Designing a minibinder against a helix-turn-helix protein from Bacillota

How does a small protein grip a surface that is part greasy, part charged and part bare backbone? That is the problem posed by our target, a helix-turn-helix domain-containing protein from Bacillota. The site offers aromatic side chains to cover, charges to pair and a strand edge to hydrogen-bond. All the structures and binding outcomes here are computed, and none is measured.

Here is the target: MRKNFYSVKEFYQILNFQVSKTTIYNQIKSGKIPVTYIGNCTLIPGYWVEDFCKRCKIEPVEDKDNG

And here is our 94-residue starting binder: SRRVRRAVRDIIRVILEEFLEFIPALPSLELNIRIRGRLVTLRLETKDPRKEKPGIEEMVVRILRQVKRLYPGLRIEVERNKYGVPSIIRFFLQ

Folding the sequences together gives this model.
């Protein structure tokens, strides 16, 4: 596992900015993305983000990713 | 190829937004998005096609509706697997 929690900003970055932050927050509000609130931070469980990434794969547009 | 890159991003965005909307109803659905030149290929796989077919169908209908709204002339092909479930959608860009 990479992280125990991901911020909304981190998840947005994992999606390579393809989905708006507004869309992510709407899915949180509707209960489709689970979250924990710690202070002022909205955090998504790492297991959920990891599962999402396993289930939704986007092959790179460029072959020059620095993997 | 700025127009093509923009269309690719819009198509990927629509796919991801709809997948996020349907993810609680489709617990075994997996997606793969491949971009090859002017072709975007969405592959869908489910371990429970009988149970998940209606949800996948609705998700795909919404994806196609949104993409056609953005790009009315876009050529789109849909393949179905042996269970009649949409399994490959090809978006052909200009």
């Amino acid at each position: 596992m990479r992280k125990n929690f991901y911020s909304v900003k981190e998840f947005y970055q994992i999606l390579n900015f393809q989905v708006s932050k507004t869309t992510i927050y709407n899915q949180i509000k509707s209960g489709k993305i689970p979250v924990t609130y710690i202070g002022n931070c909205t955090l998504i469980p790492g297991y959920w983000v990891e599962d999402f990434c396993k289930r939704c794969k986007i092959e790179p547009v460029e072959d020059k990713d620095n993997g | 190829s700025r127009r093509v890159r923009r269309a690719v991003r819009d198509i990927i965005r629509v796919i991801l937004e709809e997948f996020l909307e349907f993810i609680p109803a489709l617990p075994s659905l997996e997606l793969n998005i491949r971009i090859r030149g002017r072709l975007v290929t969405l592959r869908l796989e489910t371990k429970d096609p009988r149970k998940e077919k209606p949800g996948i169908e609705e998700m795909v209908v919404r994806i196609l509706r949104q993409v056609k709204r953005l790009y009315p002339g876009l050529r789109i092909e849909v393949e179905r697997n042996k269970y009649g479930v949409p399994s490959i959608i090809r978006f052909f860009l200009q």

The binder's first helix lies across target residues including Q18, V19, K32, W48 and F52. Its first strand runs alongside the target's R55 to E59, pairing backbone to backbone. Each design makes substitutions in the best binder so far, which we call the parent, and is compared with it.

We begin with E17→R/F19→L, both in the first helix, and predicted binding deteriorates. The binder's E17 hydrogen-bonds to the target's T23 and touches V19, whereas arginine only grazes them. Leucine at 19 keeps the target's F52 and C56 but misses R55, which phenylalanine reaches. The backbone of binder P27 gains a hydrogen bond to R55, apparently too little compensation. Either substitution could be responsible.

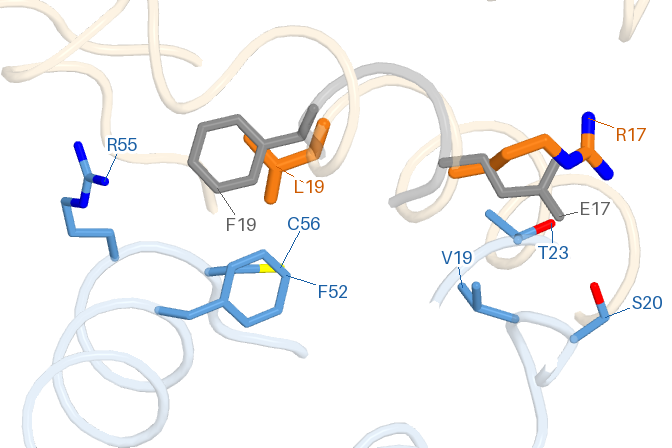
E17→R/F19→L near the target's V19, T23, F52, R55 and C56, with old side chains gray, new ones orange and target residues blue. Only one of the repeated predictions is pictured each time, with dashes for its possible hydrogen bonds; the text follows the consensus of the predictions, so the two can differ.

When F19→S/R34→T is applied, the interaction should weaken. Little serine scarcely reaches the target's F52 and C56, which the phenyl ring covers in the parent. On the strand, threonine still touches the target's E59 but has no charge to sustain arginine's salt bridge. Binder E21 also loses its hydrogen bond to target Q27. Lost burial and lost charge pairing are both plausible costs.

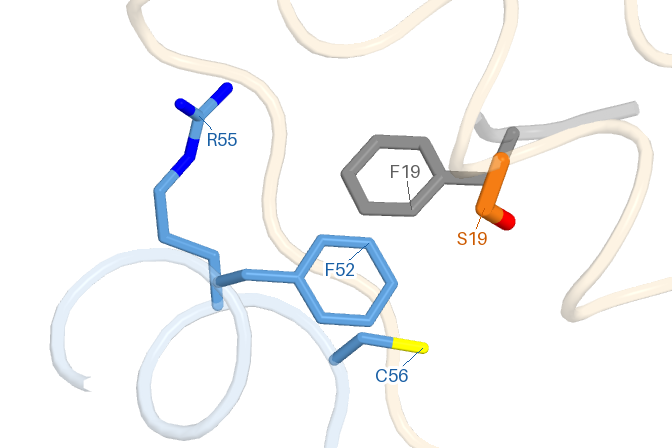
F19→S beside the target's F52, R55 and C56.

Judged against the parent, the L20→S/I33→V variant's predicted hold is far looser. No reliable bound arrangement emerges, so we can reason only from the parent. There, helix residue L20 rests against the target's Q27 and F52, and strand residue I33 against the target's I58. Both replacements shrink a hydrophobic side chain, and serine adds polarity, which probably leaves the interface poorly filled.

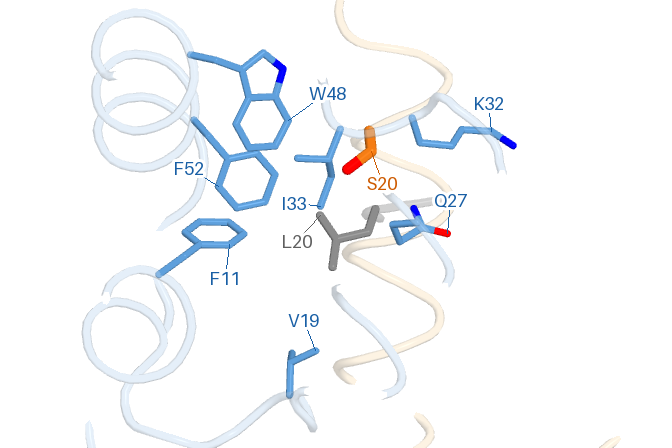
L20→S among the target's Q27, K32, I33, W48 and F52.

As a result of L31→I, in the first strand, predicted affinity increases. Both isomers make backbone hydrogen bonds to the target's R55 and K57 and touch C56. The differences lie in the binder's helix: L16 gains the target's F52, and L20 gains K32 and W48, while R13, E17 and E21 give up contacts with polar Q18, with V19 and with polar Q27, respectively. Isoleucine branches at its beta carbon and suits strands, so it may seat the helix better against the aromatic patch. This design becomes the parent.

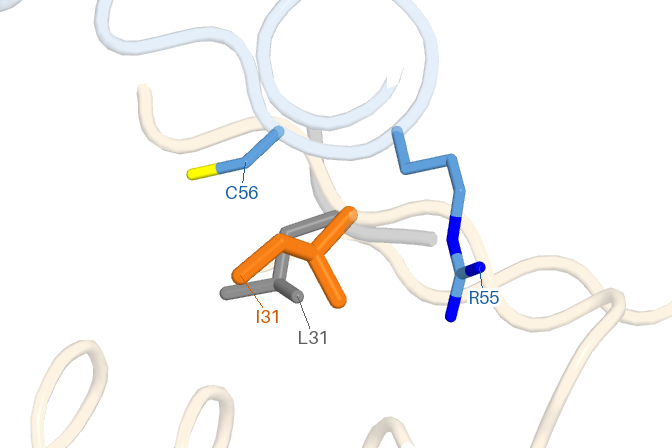
L31→I beside the target's R55 and C56.

What I33→L does, basically, is leave predicted binding as it was. Leucine preserves this strand position's backbone hydrogen bonds to the target's K57 and E59, along with its side-chain contact to I58. Either isomer seems to supply enough hydrophobic bulk here, and the parent keeps its isoleucine.

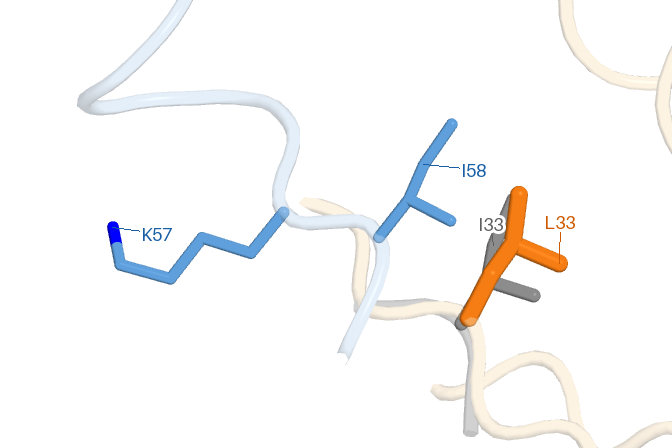
I33→L beside the target's K57 and I58.

Modelled binding deteriorates after I12→F, in the first helix. Isoleucine touches the target's Q18 and I58, and phenylalanine keeps both while adding V19. But the binder's I33 loses its own contact with I58. The larger ring may be crowding out a neighbour, so reaching more of the target need not mean fitting it better.

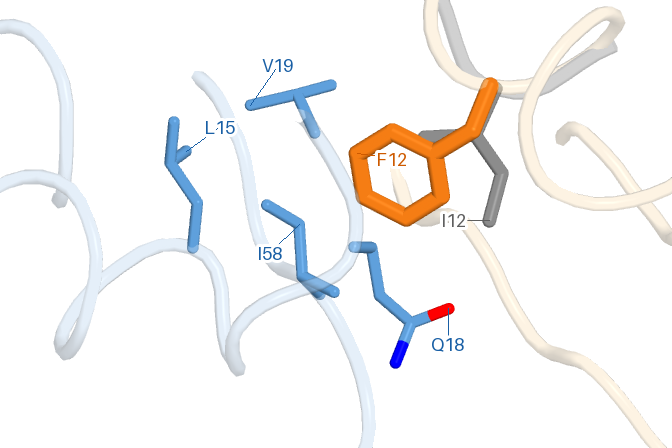
I12→F among the target's L15, Q18, V19 and I58.

With L20→I, the interaction should weaken. The parent's leucine nestles among the target's Q27, K32, I33, W48 and F52, and isoleucine keeps all but Q27. Nearby, binder L16 trades F52 for I58, and binder E21 loses its salt bridge to K32. Beta branching is less comfortable in a helix, and it plausibly disturbs the fit here.

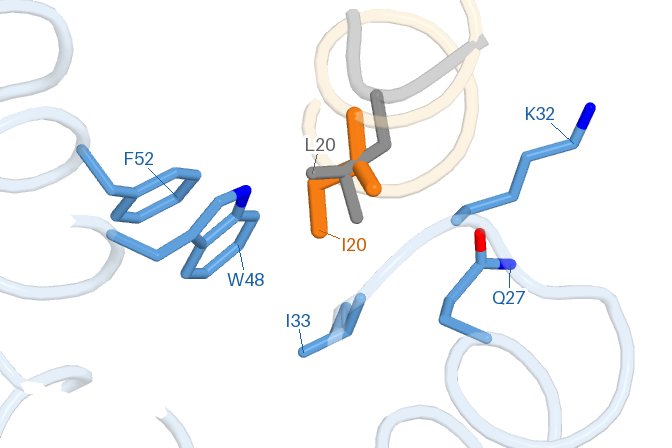
L20→I surrounded by the target's Q27, K32, I33, W48 and F52.

The E17→P variant is predicted to hold the target far more loosely than the parent does. In this parent, the glutamate merely brushes the target's T23 and Q27. Proline touches V19 instead, while the binder's L16 loses F52 and its L20 loses K32. Proline lacks the amide hydrogen that a helix uses, so distortion could contribute, though the loss of glutamate itself may also matter.

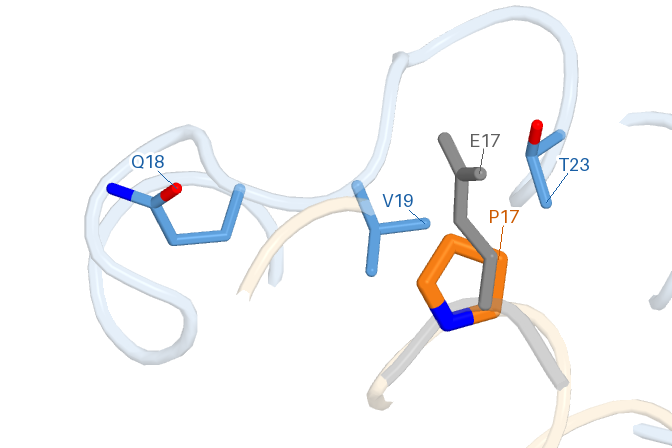
E17→P near the target's Q18, V19 and T23, with the old binder laid onto the new pose.

Predicted affinity holds after R75→K. Neither side chain at this loop position makes lasting contact with the target, and the positive charge is conserved. Elsewhere, binder I35 picks up target Q18 and binder P27 drops its backbone bond to R55, with no evident net effect. The parent stays.

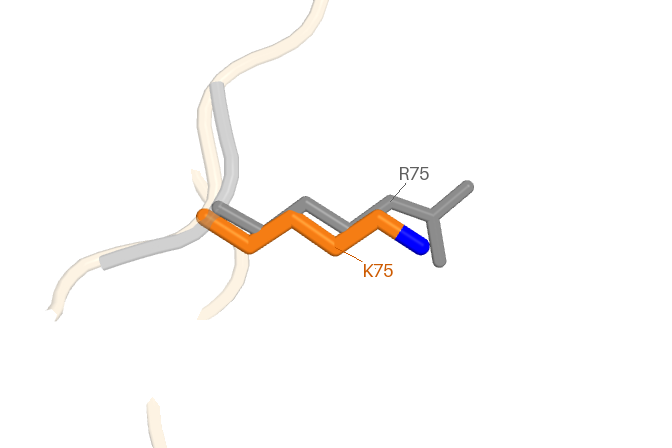
R75→K, with no target residue close enough to be drawn.

What E17→M does is sharply reduce predicted binding. Methionine finds no stable contact, where glutamate at least skims the target's T23 and Q27. Again the binder's L16 leaves F52 and its L20 leaves K32, and its R36 loses a salt bridge to the target's E59. Methionine is comfortable in helices, so helix breaking cannot be the whole story at position 17.

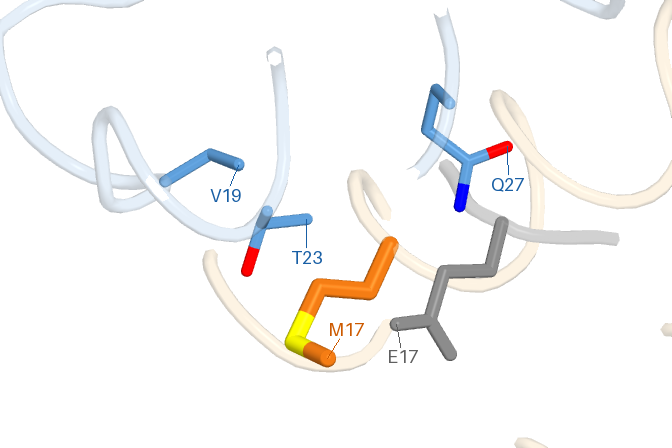
E17→M near the target's V19, T23 and Q27.

After L20→D/N32→R, computed binding deteriorates badly. The complex has no dependable pose to inspect. Aspartate would put a charge where leucine meets the target's W48 and F52, and burying a charge is costly. Arginine replaces a strand asparagine that hydrogen-bonds to the target's E59. Position 20 is a natural suspect, given the earlier serine, but neither polar replacement is tested alone.

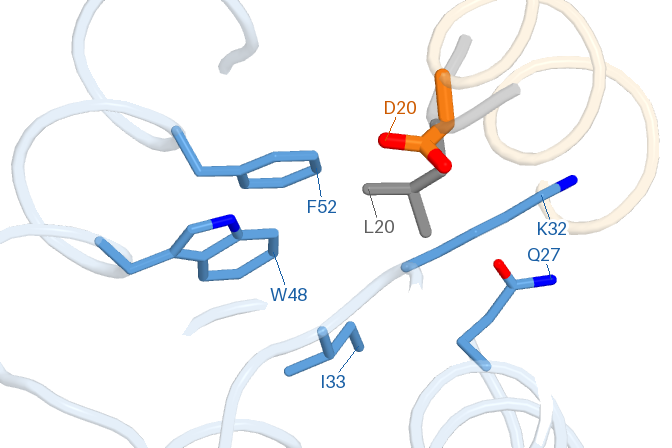
L20→D among the target's Q27, K32, I33, W48 and F52.

When E17→Y is applied, the interaction should weaken greatly. Tyrosine lies against the target's T23, which glutamate only grazes, yet binder L16 loses F52 and binder L20 loses K32 and W48. Proline, methionine and tyrosine differ widely, but all remove a negative charge and all disturb these leucines. Perhaps glutamate helps position the helix; its slight direct contacts do not explain such large effects.

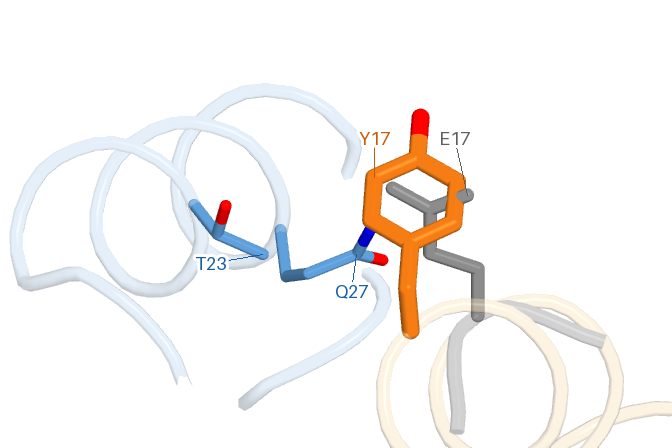
E17→Y beside the target's T23 and Q27.

Against the parent, I31→L/R34→Q gives a far looser predicted hold. Leucine keeps the strand pairing but undoes our earlier gain. Glutamine stays beside the target's E59 without arginine's salt bridge, and binder N32 loses its hydrogen bond to that same residue. The binder's L20 and E21 both lose contact with the target's K32. The missing charge probably adds to the cost of the reversal.

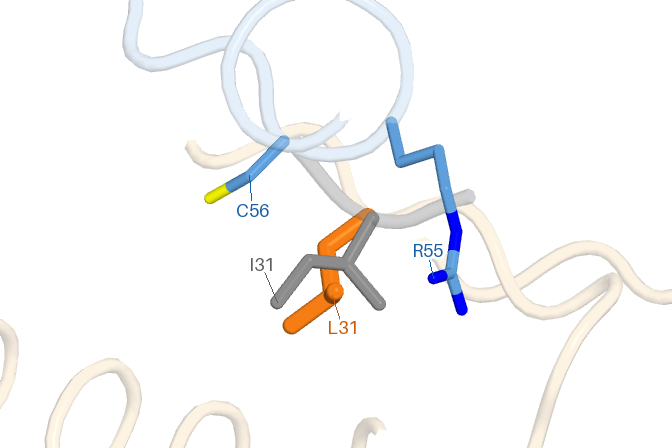
I31→L next to the target's R55 and C56.

As a result of I33→R, predicted affinity decreases steeply. Arginine hydrogen-bonds to the backbone of the target's C56, but isoleucine's contact with I58 and its backbone bonds to K57 and E59 disappear. Binder I31 also loses its bond to K57. Since leucine is tolerated here, the likely lesson is that a long, charged side chain in this hydrophobic spot unzips the paired strands.

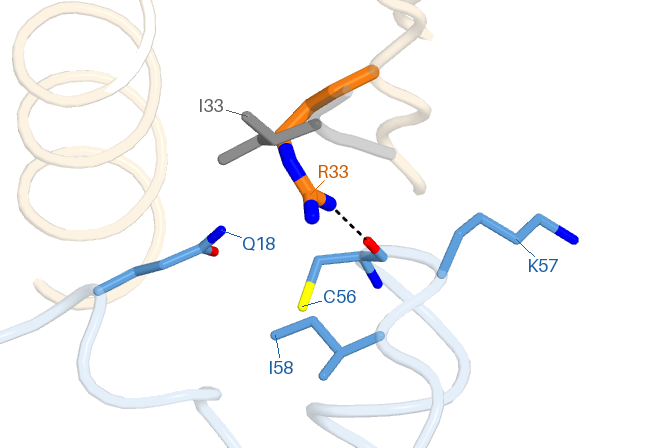
I33→R among the target's Q18, C56, K57 and I58.

What I12→V/I31→L does, basically, is reduce predicted binding. Valine, one carbon shorter than isoleucine, keeps the target's Q18 but no longer reaches I58. Leucine at 31 retains the backbone bonds, while binder L20 again loses the target's K32. Reversing position 31 could account for the decline by itself, so valine's share is uncertain.

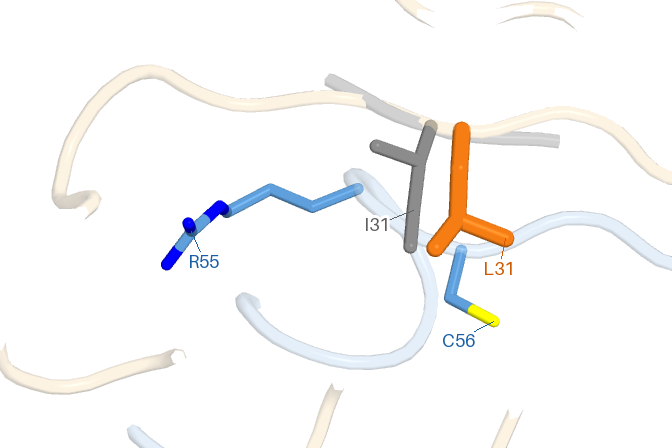
I31→L alongside the target's R55 and C56.

Modelled binding remains comparable after R36→Q, further along the first strand. Arginine forms a salt bridge with the target's E59, whereas glutamine makes no persistent contact. This bridge appears dispensable, perhaps because binder R34 already pairs with E59 and exposed charges are well solvated by water. The parent is unchanged.

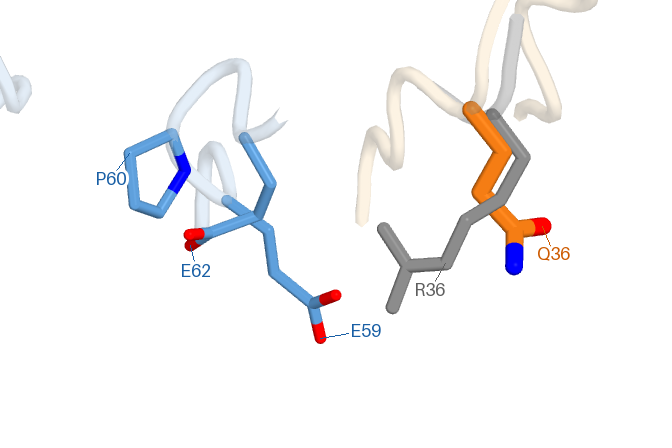
R36→Q near the target's E59, P60 and E62.

When I23→F/P27→Q is applied, the interaction should strengthen. The parent's I23, in the first helix, only skims the target's R55. Phenylalanine reaches W48, D51, F52 and R55, and its backbone hydrogen-bonds to R55. In the following loop, the binder's new glutamine makes a backbone bond to R55 just as proline does. The contacts suggest that the ring helps by covering the aromatic patch, but the substitutions are not tested separately. Both are carried forward.

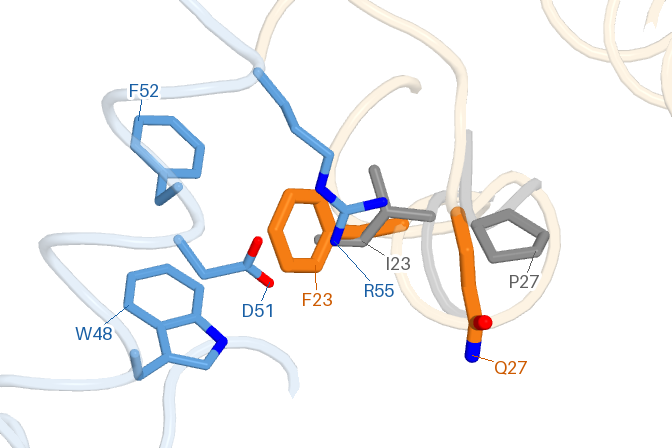
I23→F/P27→Q near the target's W48, D51, F52 and R55.

That design is the best overall. It differs from the start by I23→F/P27→Q/L31→I, has a confidently modelled interface and is predicted to bind far better.

Its sequence is: SRRVRRAVRDIIRVILEEFLEFFPALQSLEINIRIRGRLVTLRLETKDPRKEKPGIEEMVVRILRQVKRLYPGLRIEVERNKYGVPSIIRFFLQ

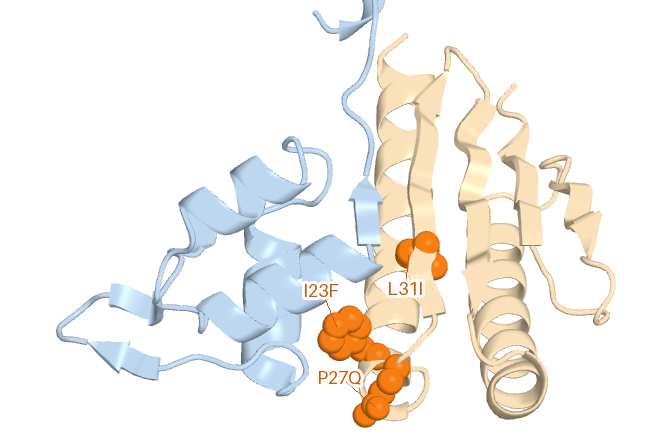
The whole final complex, with the target pale blue, the binder pale orange and the side chains that differ from the start as orange spheres.

So what does this target want? The predictions favor a helix that covers its W48 and F52 with hydrophobic side chains, beside a strand that pairs with its R55 to E59. On the binder's helix, that means leucine at 20, with L16 alongside, and isoleucine at 12. Phenylalanines at 19 and 23 belong to the favored arrangement, though neither is tested alone. Glutamate is preferred at 17, despite its sparse contacts.

On the binder's strand, the predictions favor isoleucine at 31, isoleucine or leucine at 33, and probably arginine at 34 to pair with the target's E59. Position 36 tolerates glutamine, and loop position 75 tolerates lysine. They argue against charge at 33, a phenyl ring at 12, isoleucine at 20 and probably polar residues at 19 or 20. Above all, they favor side chains that fit without pulling the helix off the aromatic patch or the strand away from its partner.